Q: How does an antibody hold a surface that is mostly greasy strand and loop, dotted with polar side chains, and finished by glycines that offer no side chain to grip? The target is the molybdopterin synthase sulfur carrier subunit from Leeuwenhoekiella aequorea, and the binder is an antibody Fv.
Target sequence: MTITLKYFGQLAEVFETSEETRDLENINVTDLIKEISSGYDLDHIPYQIAVNQRIIDCNEQVNLNDGDTLALLPPFAGG
Starting design, heavy-chain then light-chain: VH: EVQLQQSGPELVKPGASVKISCKTSGYTFTDHSLYWVKQSLGKSLEWIGGNLLAIDILTYKQFFKGKATLTVDKSSSTAYMELRSLTSEDSAVYYCARNLGKGKNAMDFWGQGTSVTVSS VL: DIVMTQSQKFMSTSVGDRVSVTCKSSQNVMNNVAWYQQKPGQSPKALIYSASNRLSGVPDHFTGSGSGTDFTLTISNVQSADLAEYFCQQTLLYPWTFGGGTKLEIK

The predicted pose of the binder on its target:
């Protein structure tokens, strides 16, 4: 499945892009975040996650579907 | 000048729905997030949720999911909040407010408030 | 959700005094705190963003301070027009949350 990742504000600087796509097999949000954050120091950057334009709870088990968009939002992302 | 003009007071029966409007002017609607706040008589301010309009993302306080539905009409620079299945606990003044923006967070302009009274 | 606690529900003071309204967050919010004034019968008015920055048009006798979990709004040289309820709010993470409010009474 193809997932679009969007990085806003400070997170776009960390990942050196504002958007990327990934071809993935069955994955939930928690595991995808662990995968994309490996090799980066995100522990000091507060952020929230949105799936398809809706902010989700950090404890929520959300499975991703083909064509879904996952966004990482620092506190200032929404303007 | 920046203005947020809300629709007028609502007196409704339990179980009904209301749709509150918030028409904005004096700024570019999509440049600022827009939030909704509840204030019951003698109580604190309660943040309901909002639309991060620059990036088209919705956020709700969990308690208000299923109670409130937030929509916008960008062509008229107007935001809406629909409250459904009203009970006496929903009686309050409801505000819309915009975010300061540009990396700064505070609700710098507020609507005048919309009183909703739910009575039998 | 991040809980914001204003331990003083009511405060009484006199014109010319200095008063401090306190607010404590349940977790570190860094400087992500806003303060609001609500006069009787009016909508809230933002005073402070990012813990210590006054919004345009806010008198300089309002001063915000603090970081982390402990925040203070100081009103120096209190005026009769400062009769209001004051709310803190964290702006670090959605859902944003308000303190319970502090009602300032002027003798």
């Amino acid at each position: 499945m193809t997932i679009t990742l969007k990085y806003f504000g400070q997170l776009a600087e960390v990942f050196e892009t504002s958007e990327e796509t990934r071809d993935l097999e069955n994955i939930n949000v928690t595991d995808l975040i662990k995968e994309i954050s490996s090799g980066y120091d995100l522990d000091h950057i507060p952020y929230q996650i949105a799936v398809n334009q809706r902010i989700i709870d950090c404890n929520e088990q959300v499975n991703l579907n083909d064509g879904d968009t996952l966004a990482l939002l620092p506190p200032f992302a929404g303007g | 000048e920046v203005q947020l003009q809300q629709s007028g007071p609502e007196l409704v029966k339990p179980g009904a729905s209301v749709k509150i409007s918030c028409k904005t002017s004096g700024y570019t609607f999509t440049d600022h997030s827009l939030y909704w706040v509840k204030q019951s008589l003698g109580k604190s301010l309660e943040w309901i949720g909002g639309n991060l309009l620059a990036i088209d993302i919705l956020t709700y306080k969990q308690f208000f999911k299923g109670k409130a539905t937030l929509t916008v009409d960008k062509s008229s620079s107007t935001a809406y909040m629909e409250l459904r299945s009203l009970t006496s606990e929903d009686s309050a003044v409801y505000y819309c407010a915009r975010n300061l923006g540009k990396g700064k967070n505070a609700m710098d302009f507020w609507g005048q408030g919309t009183s909703v009274t739910v009575s039998s | 959700d991040i809980v914001m606690t204003q331990s003083q529900k009511f405060m009484s003071t006199s014109v010319g005094d200095r008063v401090s309204v306190t607010c404590k967050s349940s977790q570190n919010v860094m400087n992500n705190v806003a303060w609001y004034q609500q006069k009787p019968g009016q909508s809230p008015k933002a005073l402070i963003y990012s813990a210590s920055n006054r919004l345009s048009g806010v008198p300089d006798h309002f001063t915000g301070s603090g970081s982390g979990t402990d925040f203070t709004l100081t009103i120096s040289n209190v005026q009769s027009a400062d009769l209001a309820e004051y709310f803190c709010q964290q702006t670090l993470l959605y859902p944003w949350t308000f303190g319970g409010g502090t009602k300032l009474e002027i003798k």

A: It has to do two jobs at once. Greasy target residues such as Phe8, Ala50, Leu73 and Phe76 reward close-fitting nonpolar side chains, while target Gly78 and Gly79 can be held mainly through their backbone. At the start, heavy-chain Ile57 covers target Ala50, Gln53, Ile55 and Leu73, heavy-chain Ser33 and Asn99 hydrogen-bond to the glycine backbone, and light-chain CDR-L3 lies over target Pro46, Gln48 and Pro75. Numbers run sequentially along each chain. Structures and outcomes alike are computed, with interfaces judged on predicted models; none of this is measured.

Q: Is light-chain p.Leu93Phe, in CDR-L3, tolerated without loss of affinity?

A: Yes, and predicted affinity even improves, so Phe93 joins the baseline. Leu93 touches only target Gln48; Phe93 also covers target Pro46 and Tyr47. The likely reason is that a larger, aromatic side chain spreads over more of this patch.

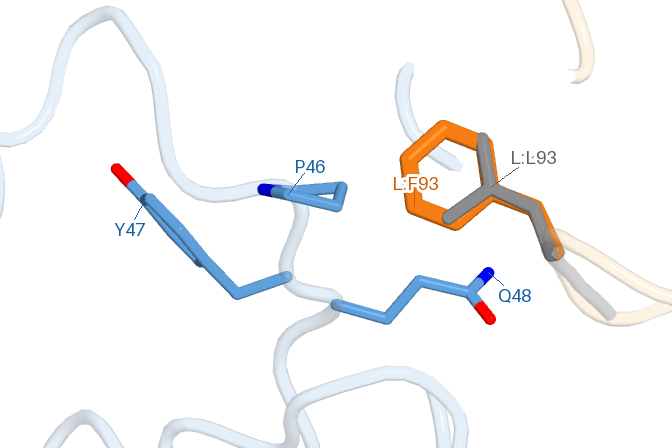
Light-chain p.Leu93Phe beside target Pro46, Tyr47 and Gln48, with the old side chain in gray, the new one in orange and the target's residues in blue. Dashes in these pictures mark polar contacts in a single prediction; some don't hold up in repeat predictions, and the text doesn't count them.

Q: Does heavy-chain p.Ile57Ser, in CDR-H2, strengthen the binding of the binder to the target?

A: No, binding is predicted to get far weaker, and the baseline stands. Ile57 sits against target Ala50, Gln53, Ile55 and Leu73. With Ser57 the model no longer settles on a dependable arrangement. A small, polar side chain probably cannot replace that nonpolar contact.

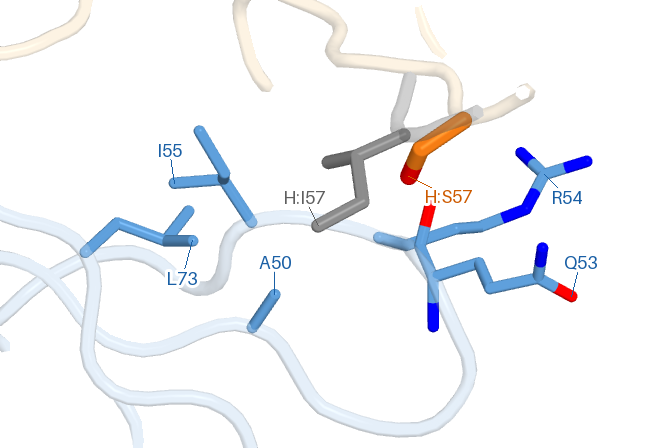
Heavy-chain p.Ile57Ser laid onto the earlier design's pose, with target Ala50, Gln53, Arg54, Ile55 and Leu73.

Q: Does heavy-chain p.Asp56Phe, in CDR-H2, weaken the interaction between the binder and the target?

A: No, the interaction is predicted to tighten, and Phe56 is carried forward. Residue 56 hydrogen-bonds to target Gln53 through its own backbone, before and after, and the new ring makes no notable contact. The gains appear elsewhere: heavy-chain Ser33 adds hydrogen bonds to target Gly79, and light-chain Met30 rests on target Pro46. Why the swap brings them is not clear from the contacts.

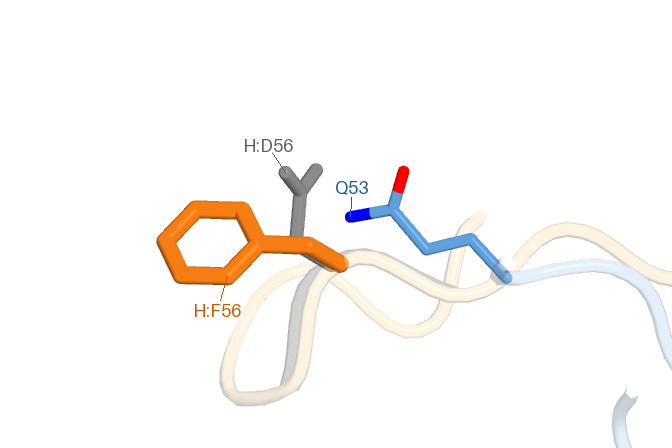
Heavy-chain p.Asp56Phe beside target Gln53.

Q: How does light-chain p.Phe93Pro look for binding?

A: Poor; binding is predicted to deteriorate badly, so Phe93 stays. The ring's contacts with target Pro46, Tyr47 and Gln48 have no reliable replacement, because the model finds no arrangement it can trust. Proline is smaller and not aromatic, and its rigidity may also disturb the loop.

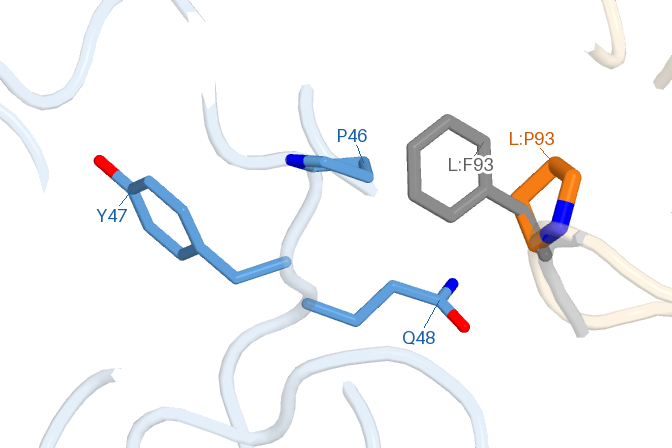
Light-chain p.Phe93Pro laid onto the earlier design's pose, with target Pro46, Tyr47 and Gln48.

Q: Is light-chain p.Phe93Ile tolerated without loss of affinity?

A: No, affinity is predicted to drop, though less severely than with proline, and the baseline is unchanged. Ile93 keeps target Gln48 but leaves Pro46 and Tyr47, and heavy-chain Ser33 loses its backbone-to-backbone hydrogen bond with target Gly79. Ile is greasy enough, but it probably lacks the reach of an aromatic ring.

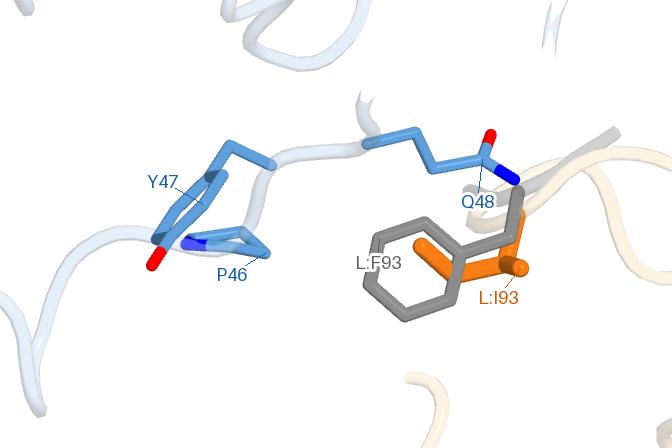
Light-chain p.Phe93Ile beside target Pro46, Tyr47 and Gln48.

Q: Does a heavy-chain mutant combining p.His32Ile in CDR-H1, p.Ile55Val and p.Phe56Asn in CDR-H2, and p.Asn99Tyr in CDR-H3 strengthen the binding of the binder to the target?

A: No, binding is predicted to get weaker, and none of the four is kept. The binder also adopts a different pose. Ile55 had covered target Phe8, Ala77 and Gly78; Val55 meets Lys6 and Phe8. Asn99 gives up its side-chain hydrogen bond to the backbone of target Gly79, and Tyr99 only grazes Gly9. Residue 56 trades its backbone hydrogen bond for side-chain contact with Gln53, while residue 32 had little contact to lose. The mutant cannot show which mutation matters most.

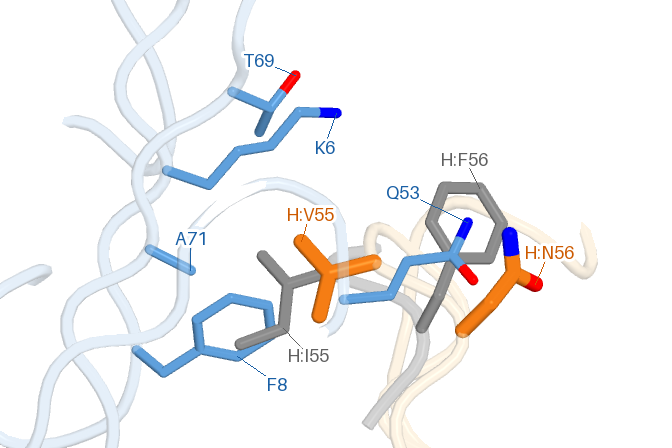
Heavy-chain p.Ile55Val and p.Phe56Asn, with the old binder laid onto the new pose, near target Lys6, Phe8, Gln53, Thr69 and Ala71.

Q: Does heavy-chain p.Gly103Asp, in CDR-H3, weaken the interaction between the binder and the target?

A: No, the interaction is predicted to tighten, and Asp103 enters the baseline. Gly103 scarcely meets target Phe76, whereas Asp103 rests against it. The simplest inference is that a side chain now fills space where glycine has none.

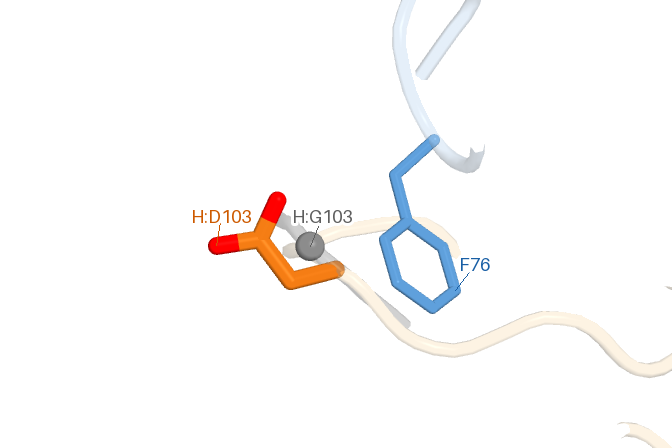
Heavy-chain p.Gly103Asp beside target Phe76.

Q: How does a mutant with heavy-chain p.Phe56Asp and p.Asn105Gln plus light-chain p.Phe93Leu and p.Tyr94His look for binding?

A: Poor; binding is predicted to deteriorate sharply, and the baseline holds. On the heavy-chain, Asp56 keeps the backbone hydrogen bond to target Gln53, and Gln105 still touches Phe76. The light-chain loses more: Leu93 retreats to Gln48 alone, and His94 keeps its backbone hydrogen bond to Gln48 but leaves Ile55. That thinner nonpolar cover may contribute, though the mutations cannot be separated.

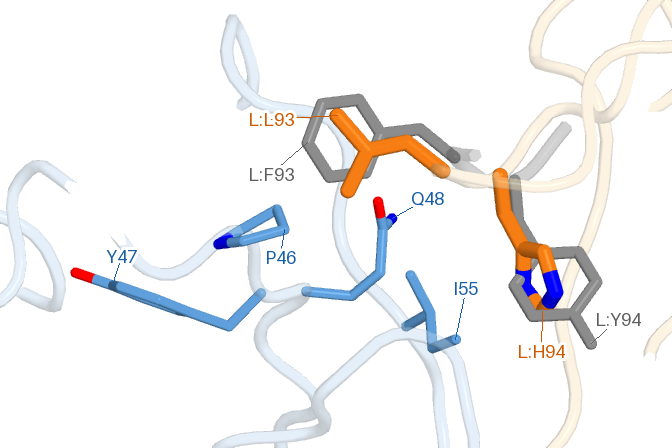
Light-chain p.Phe93Leu and p.Tyr94His beside target Pro46, Tyr47, Gln48 and Ile55.

Q: Is heavy-chain p.Leu58Ser, in CDR-H2, tolerated without loss of affinity?

A: No, a large loss of affinity is predicted, so Leu58 remains. The backbone-to-backbone hydrogen bonds with target Gln53 and Ile55 survive; what disappears is the side chain's contact with Arg54. Serine is probably too small to cover that residue, and the backbone bonds alone do not compensate.

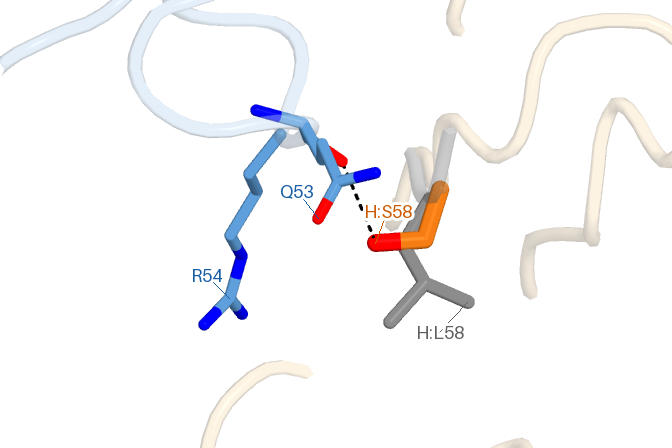
Heavy-chain p.Leu58Ser beside target Gln53 and Arg54.

Q: Does a mutant with heavy-chain p.Ile57Met, p.Leu58Asp and p.Asn105Ile plus light-chain p.Phe93Tyr strengthen the binding of the binder to the target?

A: No, binding is predicted to get far weaker, and the baseline is kept. Met57 repeats the contacts of Ile57, Ile105 still meets target Phe76, and Asp58 even gains a salt bridge with Arg54. But Tyr93 leaves Pro46, Tyr47 and Gln48 for Cys58, light-chain Tyr94 loses its backbone hydrogen bond to Gln48, and heavy-chain Ile55 leaves Phe8. The new charge pair evidently does not offset the whole, but no single mutation can be blamed.

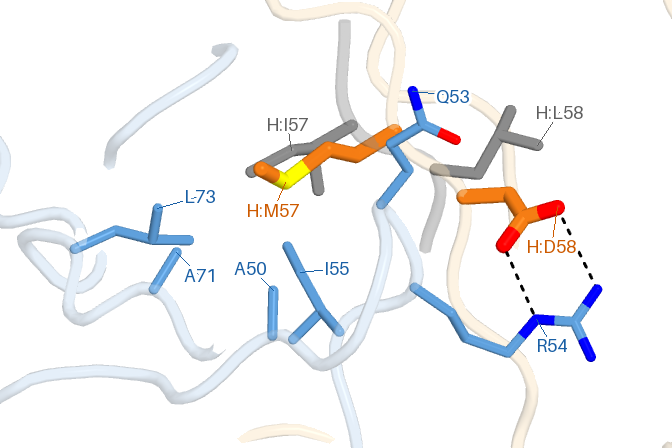
Heavy-chain p.Ile57Met and p.Leu58Asp beside target Ala50, Gln53, Arg54, Ile55, Ala71 and Leu73.

Q: Does a mutant with heavy-chain p.Leu52Tyr, p.Ile57Trp and p.Lys104Trp plus light-chain p.Phe93Tyr weaken the interaction between the binder and the target?

A: Yes, it is predicted to weaken the interaction severely, and nothing carries over. No trustworthy pose emerges, so the contacts of Leu52 with target Gly78, of Ile57 with its nonpolar patch and of Phe93 with Pro46, Tyr47 and Gln48 are all in doubt. Lys104 had hardly touched Phe76. Crowding by bulky rings is a plausible cause, but the mutations are not isolated.

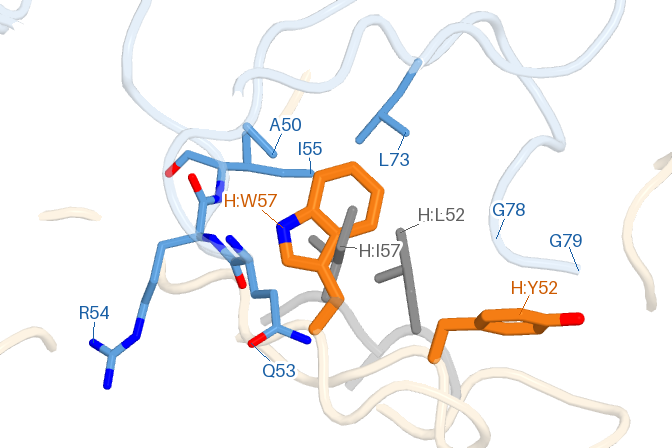
Heavy-chain p.Ile57Trp and p.Leu52Tyr laid onto the earlier design's pose, with target Ala50, Gln53, Arg54, Ile55, Leu73, Gly78 and Gly79.

Q: How does light-chain p.Tyr94Glu, in CDR-L3, look for binding?

A: Poor; binding is predicted to deteriorate badly, and Tyr94 stays. It had hydrogen-bonded to target Gln48 through its backbone and covered Ile55 with its side chain. The model gives Glu94 no dependable placement. A charged group is probably a poor partner for nonpolar Ile55.

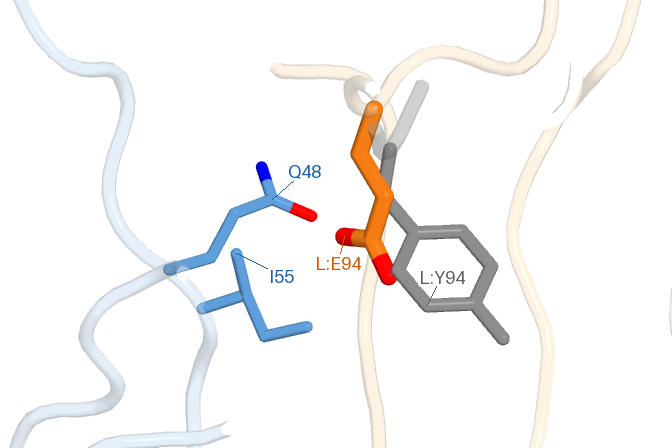
Light-chain p.Tyr94Glu laid onto the earlier design's pose, with target Gln48 and Ile55.

Q: Is heavy-chain p.Leu52Ile, in CDR-H2, tolerated without loss of affinity?

A: No, some affinity is predicted to be lost, so Leu52 is retained. Yet Ile52 still touches target Gly78, and heavy-chain Asn105 even gains a hydrogen bond to the backbone of Pro75. Light-chain Tyr94 shifts its side-chain contact from Ile55 to Gln48. These changes do not clearly explain the result.

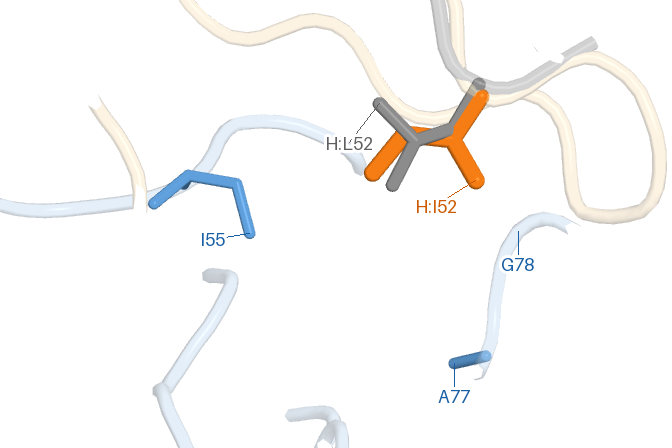
Heavy-chain p.Leu52Ile beside target Ile55, Ala77 and Gly78.

Q: Does a mutant with heavy-chain p.Ala54Gly, p.Phe56Asp and p.Asn105Gly plus light-chain p.Asn32Leu, in CDR-L1, strengthen the binding of the binder to the target?

A: Yes, it is predicted to strengthen binding, and all four mutations enter the baseline. Gly54 gains a backbone-to-backbone hydrogen bond with target Gly78, where Ala54 had slight contact. Leu32 now covers Pro75 and Phe76, which Asn32 scarcely reached. Asp56 keeps the backbone hydrogen bond to Gln53, while Gly105 and Asp103 both give up their contact with Phe76. Better nonpolar cover from Leu32 may help, but credit belongs to the set.

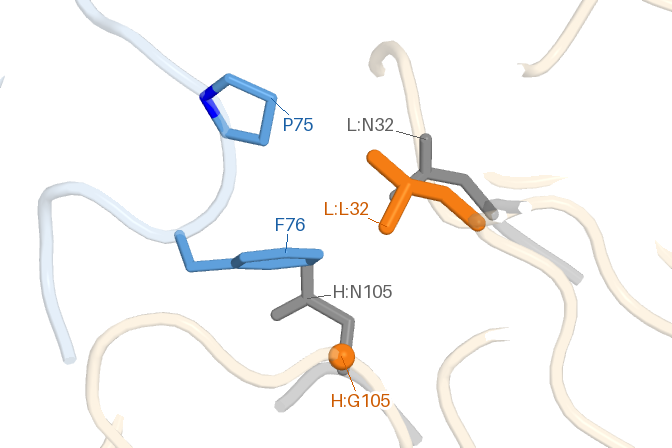
Light-chain p.Asn32Leu and heavy-chain p.Asn105Gly beside target Pro75 and Phe76.

Q: Does heavy-chain p.Ile55Asn, in CDR-H2, weaken the interaction between the binder and the target?

A: Yes, it is predicted to weaken the interaction severely, and Ile55 stays. Ile55 covers target Phe8, Leu73, Ala77 and Gly78; with Asn55 no reliable pose remains. A polar amide is probably a poor match for such greasy surroundings.

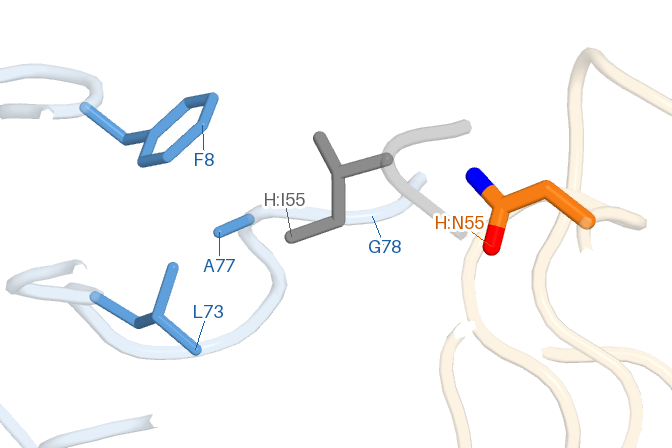
Heavy-chain p.Ile55Asn laid onto the earlier design's pose, with target Phe8, Leu73, Ala77 and Gly78.

Q: Which design is the overall best, then, and how does it differ from the start?

A: It is the baseline that carries heavy-chain p.Ala54Gly, p.Gly103Asp and p.Asn105Gly with light-chain p.Asn32Leu and p.Leu93Phe; heavy-chain residue 56 is Asp again, as at the start. Its binding is predicted to be far better than the starting design's.
Final design, heavy-chain then light-chain: VH: EVQLQQSGPELVKPGASVKISCKTSGYTFTDHSLYWVKQSLGKSLEWIGGNLLGIDILTYKQFFKGKATLTVDKSSSTAYMELRSLTSEDSAVYYCARNLGKDKGAMDFWGQGTSVTVSS VL: DIVMTQSQKFMSTSVGDRVSVTCKSSQNVMNLVAWYQQKPGQSPKALIYSASNRLSGVPDHFTGSGSGTDFTLTISNVQSADLAEYFCQQTLFYPWTFGGGTKLEIK

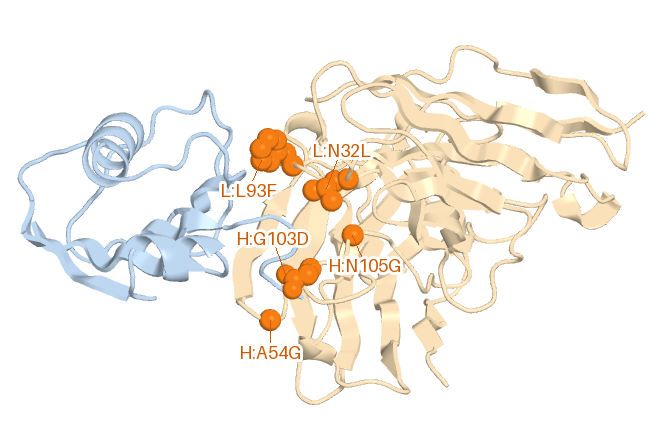
The whole final complex, with the target in pale blue, the binder in pale orange and the side chains that differ from the start as orange spheres.

Q: What does this target want from a binder?

A: The predictions favor a nonpolar core from CDR-H2. Ile55 and Ile57 should stay greasy and well fitted: a polar replacement at either is predicted to be very costly, and the mutants carrying Val55, Met57 or Trp57 also fare worse, though in combinations. Leu58 should keep its nonpolar side chain over target Arg54; Ser58 fails alone, and Asp58 fails in company despite its salt bridge. Leu52 is better kept, for reasons the contacts leave open.

On the light-chain, position 93 favors Phe over Leu, Ile or Pro, while Tyr93 appears only in poor combinations. Tyr94 suits target Ile55, and a negative charge there is best avoided. Leu32 looks useful against Pro75 and Phe76, but it was tested only alongside other mutations, as were Gly54 and Gly105.

The target's glycines call for hydrogen bonds to their backbone, which heavy-chain Ser33 and Asn99 supply, though neither is tested alone. Position 56 works mainly through its own backbone, and both Asp and Phe appear in improved designs. Asp103 helps when introduced, yet its contact with Phe76 later lapses without predicted harm to the whole, so that contact does not seem essential.